Target, a DUF6504 domain-containing protein from Bacillota: MTHEDRKDRVTGSGIQGKPLQSRFIGSPVKVEYSQEPGYKRPLTLSWDGQEAAVSEVISRWDDWGFGATPPKRRHWWQRRHRTYYRVKTADGRTFELYYDRSRREWFLTREILGS

Starting binder, a 94-residue minibinder: MSEEVRRLIRELRRKVDELERAVERAGGREDSEELERMEMEVNEILNRLLNAADDYGDDETWNKLLEIKEWQEKYEGKPGFKYNLAKFIKEKMQ

A model of the two together, with the target as the first chain:
Amino acid sequence: MTHEDRKDRVTGSGIQGKPLQSRFIGSPVKVEYSQEPGYKRPLTLSWDGQEAAVSEVISRWDDWGFGATPPKRRHWWQRRHRTYYRVKTADGRTFELYYDRSRREWFLTREILGS
Amino acid sequence: MSEEVRRLIRELRRKVDELERAVERAGGREDSEELERMEMEVNEILNRLLNAADDYGDDETWNKLLEIKEWQEKYEGKPGFKYNLAKFIKEKMQ
Repeated sequence: MTHEDRKDRVTGSGIQGKPLQSRFIGSPVKVEYSQEPGYKRPLTLSWDGQEAAVSEVISRWDDWGFGATPPKRRHWWQRRHRTYYRVKTADGRTFELYYDRSRREWFLTREILGS
Repeated sequence: MSEEVRRLIRELRRKVDELERAVERAGGREDSEELERMEMEVNEILNRLLNAADDYGDDETWNKLLEIKEWQEKYEGKPGFKYNLAKFIKEKMQ
């Protein structure tokens, strides 16, 4: 999975090949979390007047690098390190979000539909 | 403070001492390949420390790293940058 893929994944037969429909959100999100060794476990998401309790962390993955930052401007604080999460909320919805370690900010990327 | 953060701070302090002394040996000149390499090593430790401070929820250390970042943005390109960076980090990371 790519870290910025806003498109559905490649379709095909079988479990891993089926595309997921998603709805882009693109919003900052306030996350209550439990600090675990080396990662943060999301517990509650709050955004745009909504609140949702996390019932399950389905998957988690890291993405890091400089992205589009030119080599000349690659300072130690610009090294991107994002931890992406796919979570299921208690109300049955599924979301993708990420935590940006360099800024200590959470961003809600999309809702995964039909999950 | 976690053991990993403490270890990285000790490493950082040692490296900035080395950088400061190397600039002094060079009579204040900062344009050698050796001094560029030493500054790069300091920056790598700062990145590792940023990640460790976040990994362990060490807010105090994380905020000190923000101050170092802001200092570097303000003074980048000015005379004596490496020397004063080393001094600033030593004062900030007691």

The site on the target combined an aromatic stretch, H75, W76 and W77, flanked by R79 and H81, with a basic patch formed by K40, R101 and R104 around Y99. The binder's second and third helices enclosed the tryptophans and presented D54, D55 and D59 to the basic patch. All structures and binding changes here came from a computational model that judged predicted interfaces, and none was measured.

Trial 1 made D54Y+G57E+Q72F. Binder D54 had formed salt bridges with target K40, R101 and R104 and hydrogen-bonded to Y99; G57 had grazed target Q35, and Q72 had contacted both tryptophans. Incorporating these substitutions was predicted to reduce affinity sharply. No reliable binding mode emerged. Removing a carboxylate from the basic patch was a plausible cause, though not an isolated one.

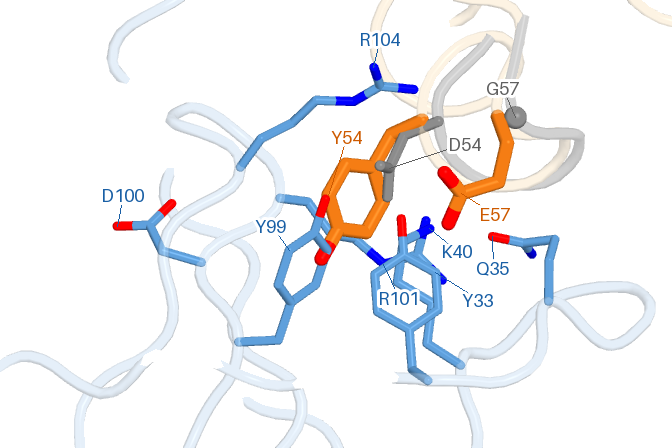
D54Y+G57E overlaid on the earlier pose near target Q35, K40, Y99, R101 and R104, with old side chains gray, new ones orange and target residues blue. Throughout, dashed lines are the polar contacts of just the one model drawn; the text goes by what most predictions agree on, which may be fewer bonds.

Trial 2, D54Q+D58Q, changed the same aspartate and a binder loop residue at the edge of target R104. In terms of predicted binding, the variant was far inferior to the current lead, still the starting design. Its placement was uncertain. Glutamine can hydrogen-bond but presumably could not replace the attraction of a negative charge.

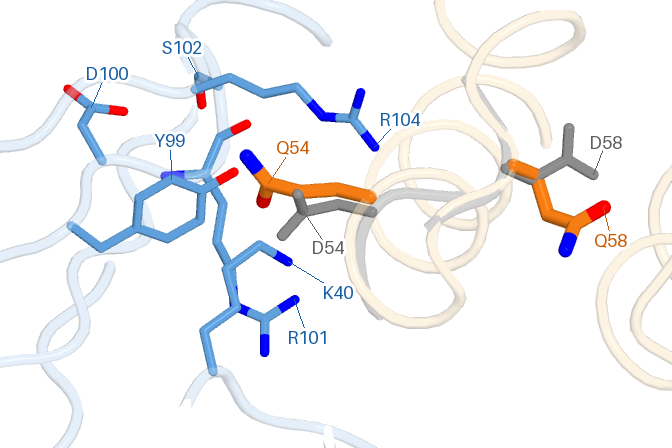
D54Q+D58Q overlaid on the earlier pose near target K40, Y99, R101 and R104.

Trial 3, D54E+L65Y, lengthened that acidic side chain and replaced a leucine lying against target W76. The computed effect on binding was detrimental, and the complex again lacked a dependable pose. The charge survived, so either glutamate's extra reach or tyrosine's bulk may have spoiled the fit.

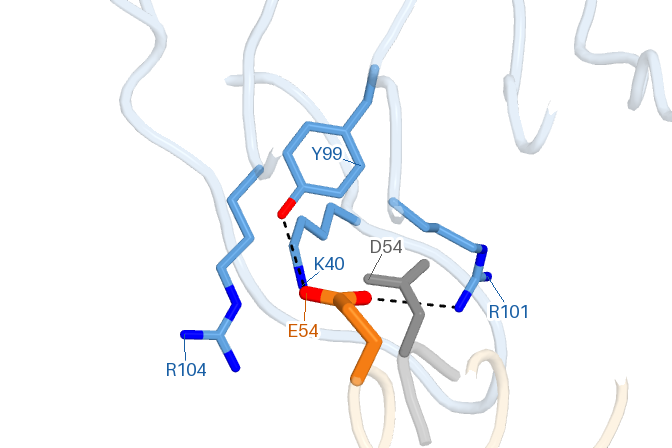
D54E with target K40, Y99, R101 and R104.

Trial 4, N43D+N51F, altered the second helix, where N43 had rested on target W76 and N51 had only brushed H81 and R101. This variant was predicted to perform better than the current lead, and replaced it. D43 met target H75 and hydrogen-bonded to the W76 backbone, a bond binder N47 gave up. F51 lay against target W64, H81 and R101, while binder W62 gained a hydrogen bond to the R101 backbone. The ring probably filled underused space, but the two contributions were not separated.

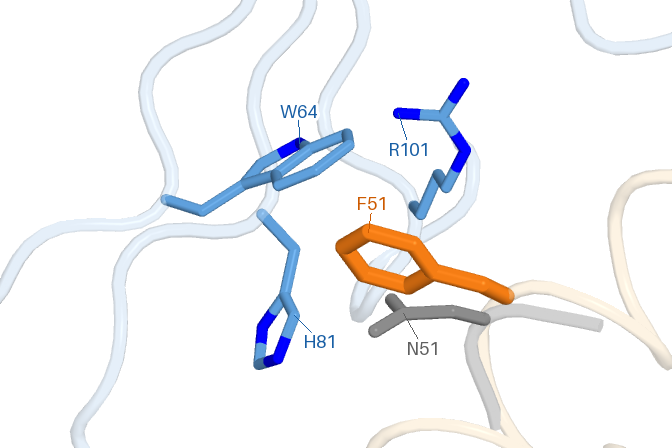
N51F with target W64, H81 and R101.

Trial 5 made L66Q+E73A in the third helix. L66 had no persistent target contact, and E73 had leaned on target W77. Incorporating the pair was predicted to boost affinity, and both were carried forward. A73 still touched W77, and Q66 just reached target S102. These nearly unchanged contacts did not explain the gain.

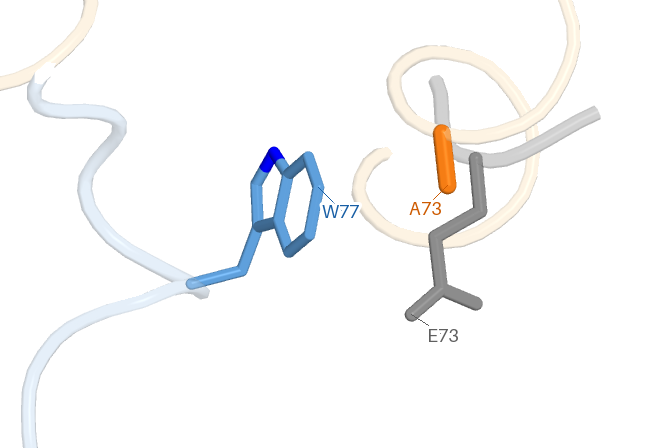
E73A with target W77.

Trial 6 made M40E+D55N+W62T. Binder M40 had skimmed target R74, D55 had rested on G38, and W62 had covered R103 and R104 while bonding to the R101 backbone. The variant was expected to be a far poorer binder than the current lead. The model could not place it confidently. Threonine offers little of an indole's surface for arginines to lie on, although both accompanying substitutions also altered charge.

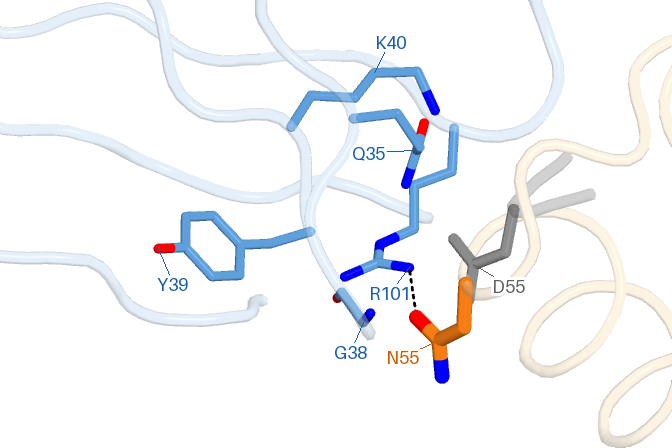
D55N with target Q35, G38, Y39, K40 and R101.

Trial 7 made L46Y+Q66M+E76A. Binder L46 had contacted target W76, Q66 had bordered S102, and E76 had paired with target R73 and hydrogen-bonded to H75. The modelled effect on binding was strongly detrimental. Y46 and M66 kept their predecessors' partners and A76 touched target W77, but the binder shifted, and its D43 lost the bond to the W76 backbone. Crowding by tyrosine or the loss of a polar side chain at binder position 76 could have displaced it.

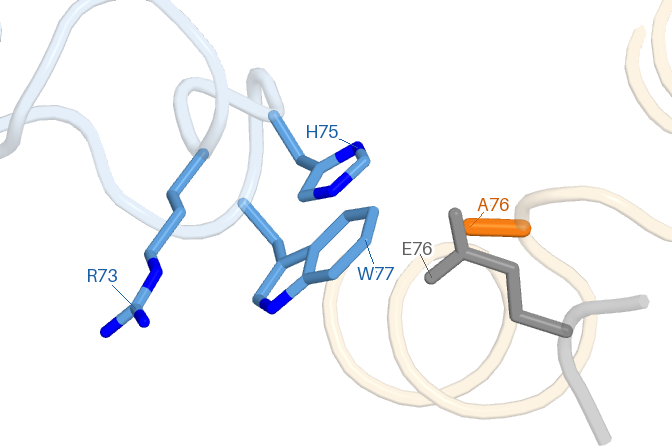
E76A with target R73, H75 and W77.

Trial 8, F51Y+W62E, changed the ring beside target W64, H81 and R101 and the indole across R103 and R104. The variant was predicted to perform much worse than the current lead, and had no well-defined pose. Glutamate suited the arginines in charge, but perhaps could not replace a broad, flat surface.

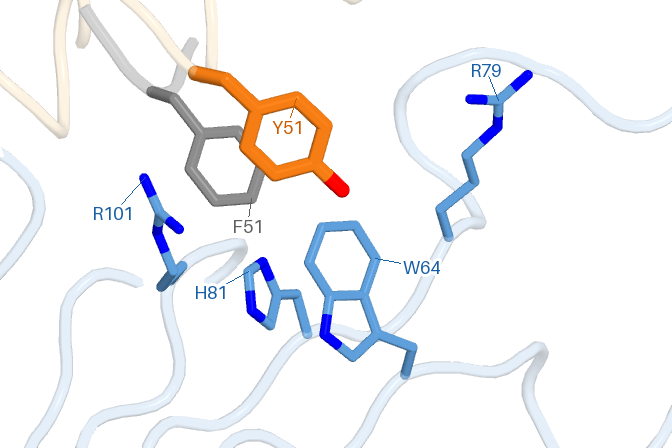
F51Y with target W64, R79, H81 and R101.

Trial 9, E36D+W62Q, shortened a binder glutamate on the fringe of target R73 and replaced the same indole. Incorporating these was expected to weaken binding greatly. The binding mode was unresolved. Small polar, acidic and amide replacements for W62 had all accompanied this result, suggesting that the ring mattered, though it was never changed alone.

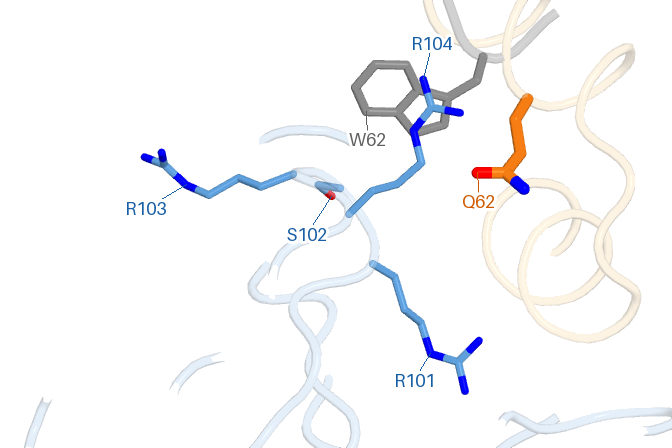
W62Q with target R101, S102, R103 and R104.

Trial 10 made E36Q+N47Q+K69R. Besides the peripheral E36, this involved binder N47, which had touched target W76 and hydrogen-bonded to H81, and K69, which had lain along both tryptophans. In predicted binding, the variant was inferior to the current lead. Q36 made no lasting contact and R69 kept the tryptophans, while Q47 traded its former partners for a hydrogen bond to target R79. The longer amide may have fitted that space less well.

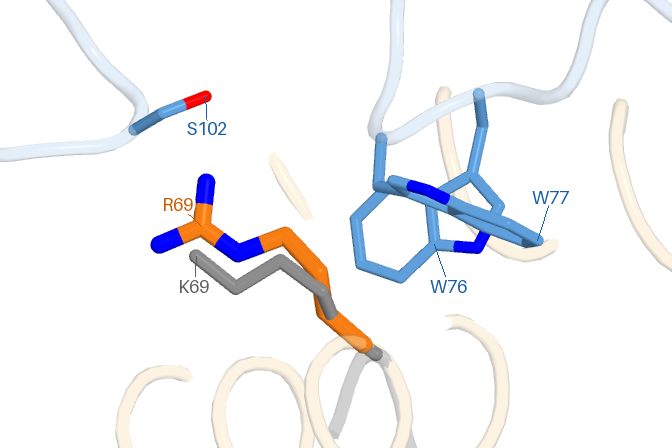
K69R with target W76, W77 and S102.

Trial 11, E30N+N47D, changed a binder loop residue with no steady contact and the asparagine between target W76 and H81. The computed effect was favorable, and the variant became the current lead. N30 stayed clear of the interface. D47 kept both partners and added a salt bridge to target R79, plausibly because aspartate supplies charge without extra length. Elsewhere, binder D55 paired with target R101 and binder E39 lost its pairing with target R73. Neither substitution was tested alone.

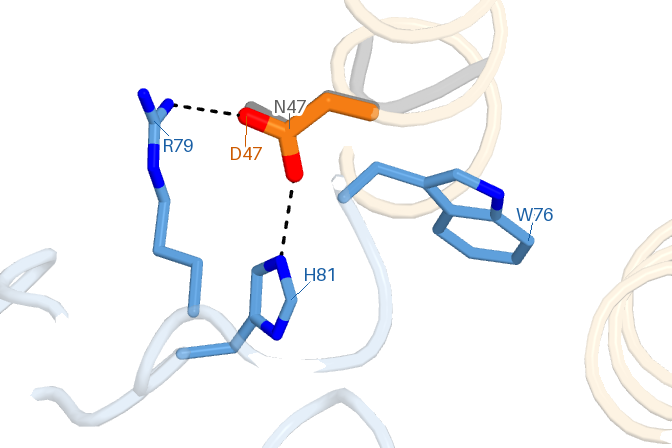
N47D with target W76, R79 and H81.

Trial 12 made E39Y+F51Y. Binder E39 had scarcely reached target H75, while F51 had nestled against W64, H81 and R101. The variant was predicted to perform worse than the current lead. Y39 settled on H75 and Y51 retained its neighbors, so the contacts gave no clear reason. Both variants containing Y51 had fallen behind, hinting at a cost for burying its hydroxyl.

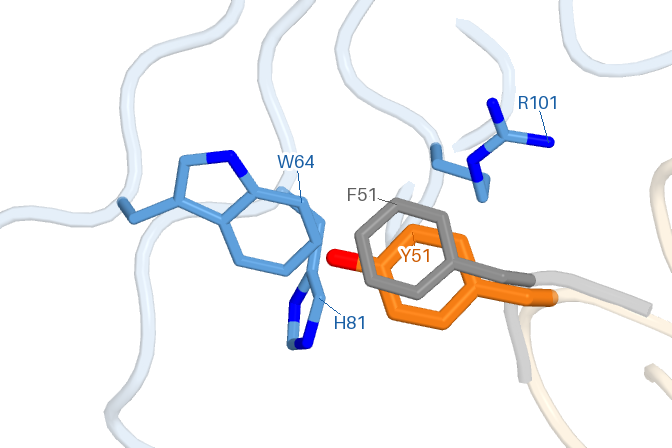
F51Y with target W64, H81 and R101.

Trial 13 made E39R+Q72Y+E76T. Binder E39 had lain at the margin of target H75, Q72 had hydrogen-bonded to W76 and touched W77, and E76 had hydrogen-bonded to H75. Incorporating the three was predicted to raise affinity, and all were kept. R39 lay on H75 and bonded to the target's R74 backbone, Y72 spanned H75, W76 and W77, and T76 touched H75 and hydrogen-bonded to W77. Together they probably enclosed the aromatic stretch more fully, outweighing the loss of binder D55's salt bridge to target R101.

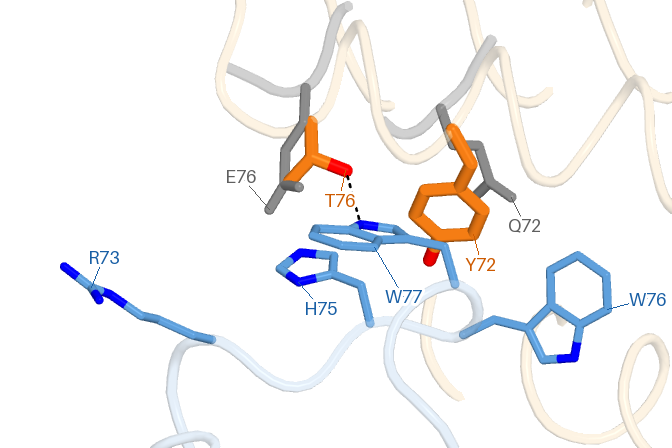
Q72Y+E76T with target R73, H75, W76 and W77.

Trial 14 made D47N+L65V. Binder D47 had by then engaged target W64, W76, R79 and H81, and L65 had supported W76. The variant was modelled as a much weaker binder than the current lead. N47 retained only the hydrogen bond to H81, V65 hardly reached W76, and binder R39 and D43 lost their bonds to the target backbone. Less charge and less bulk likely combined to loosen the grip around W76.

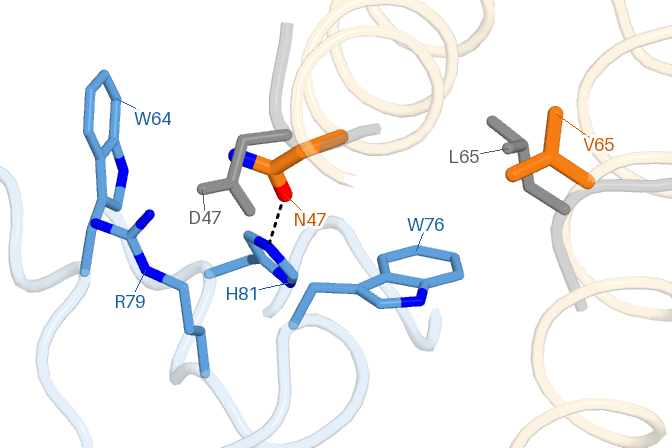
D47N+L65V with target W64, W76, R79 and H81.

Trial 15, D54M+F81T, replaced the aspartate in the basic patch and a phenylalanine in the binder's fourth helix that had contacted target H75. The predicted effect was severely detrimental, with no trustworthy pose. Methionine cannot form salt bridges, and the result matched the other D54 variants, although losing the F81 ring may also have counted.

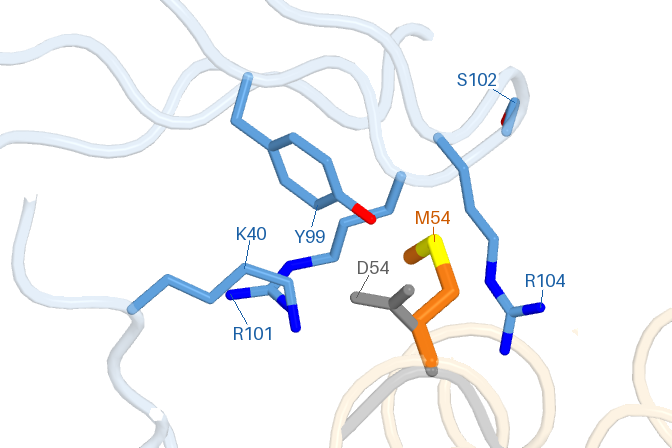
D54M overlaid on the earlier pose near target K40, Y99, R101 and R104.

Trial 16, A53E+A73F, enlarged two binder alanines, the first barely within reach of target R104 and the second against W77. The variant was expected to perform far worse than the current lead. No convincing complex was obtained. Either position may have lacked room for these side chains, but without a pose that remained conjecture.

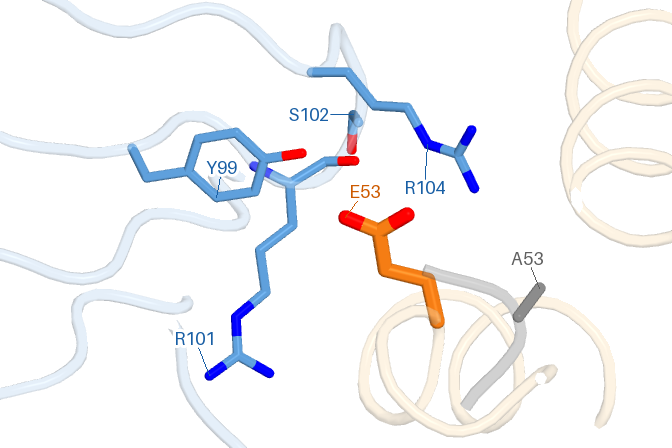
A53E with target Y99, R101, S102 and R104.

The best design came from trial 13 and carried E30N+E39R+N43D+N47D+N51F+L66Q+Q72Y+E73A+E76T. It had a confidently modelled interface and was predicted to bind far better than the start.

Final binder: MSEEVRRLIRELRRKVDELERAVERAGGRNDSEELERMRMEVDEILDRLLFAADDYGDDETWNKLQEIKEWYAKYTGKPGFKYNLAKFIKEKMQ

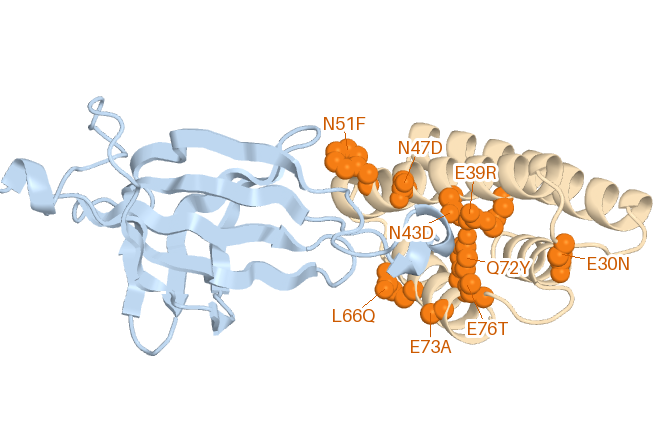
The final complex, with the target pale blue, the binder pale orange and side chains that differ from the start as orange spheres.

The predictions favored a binder that gripped both parts of the site, although every preference was inferred from combined substitutions. At the target's basic patch, they favored a short carboxylate at binder position 54, supported by D59, with W62 lying across target R103 and R104 and F51 against target W64 and R101. Around target W76, they favored aliphatic packing from binder L46, L50, L65 and K69, with aspartates at 43 and 47 to meet the target's backbone and R79. Binder R39, Y72, A73, T76 and F81 completed the enclosure of target H75 and W77.

The changes to avoid were those that accompanied weaker predicted binding: any tested replacement of binder D54, even glutamate; loss of the W62 ring; an amide in place of D47; tyrosine at 51; tyrosine or valine at 65; and, more tentatively, tyrosine at 46 or enlargement of the alanines at 53 and 73.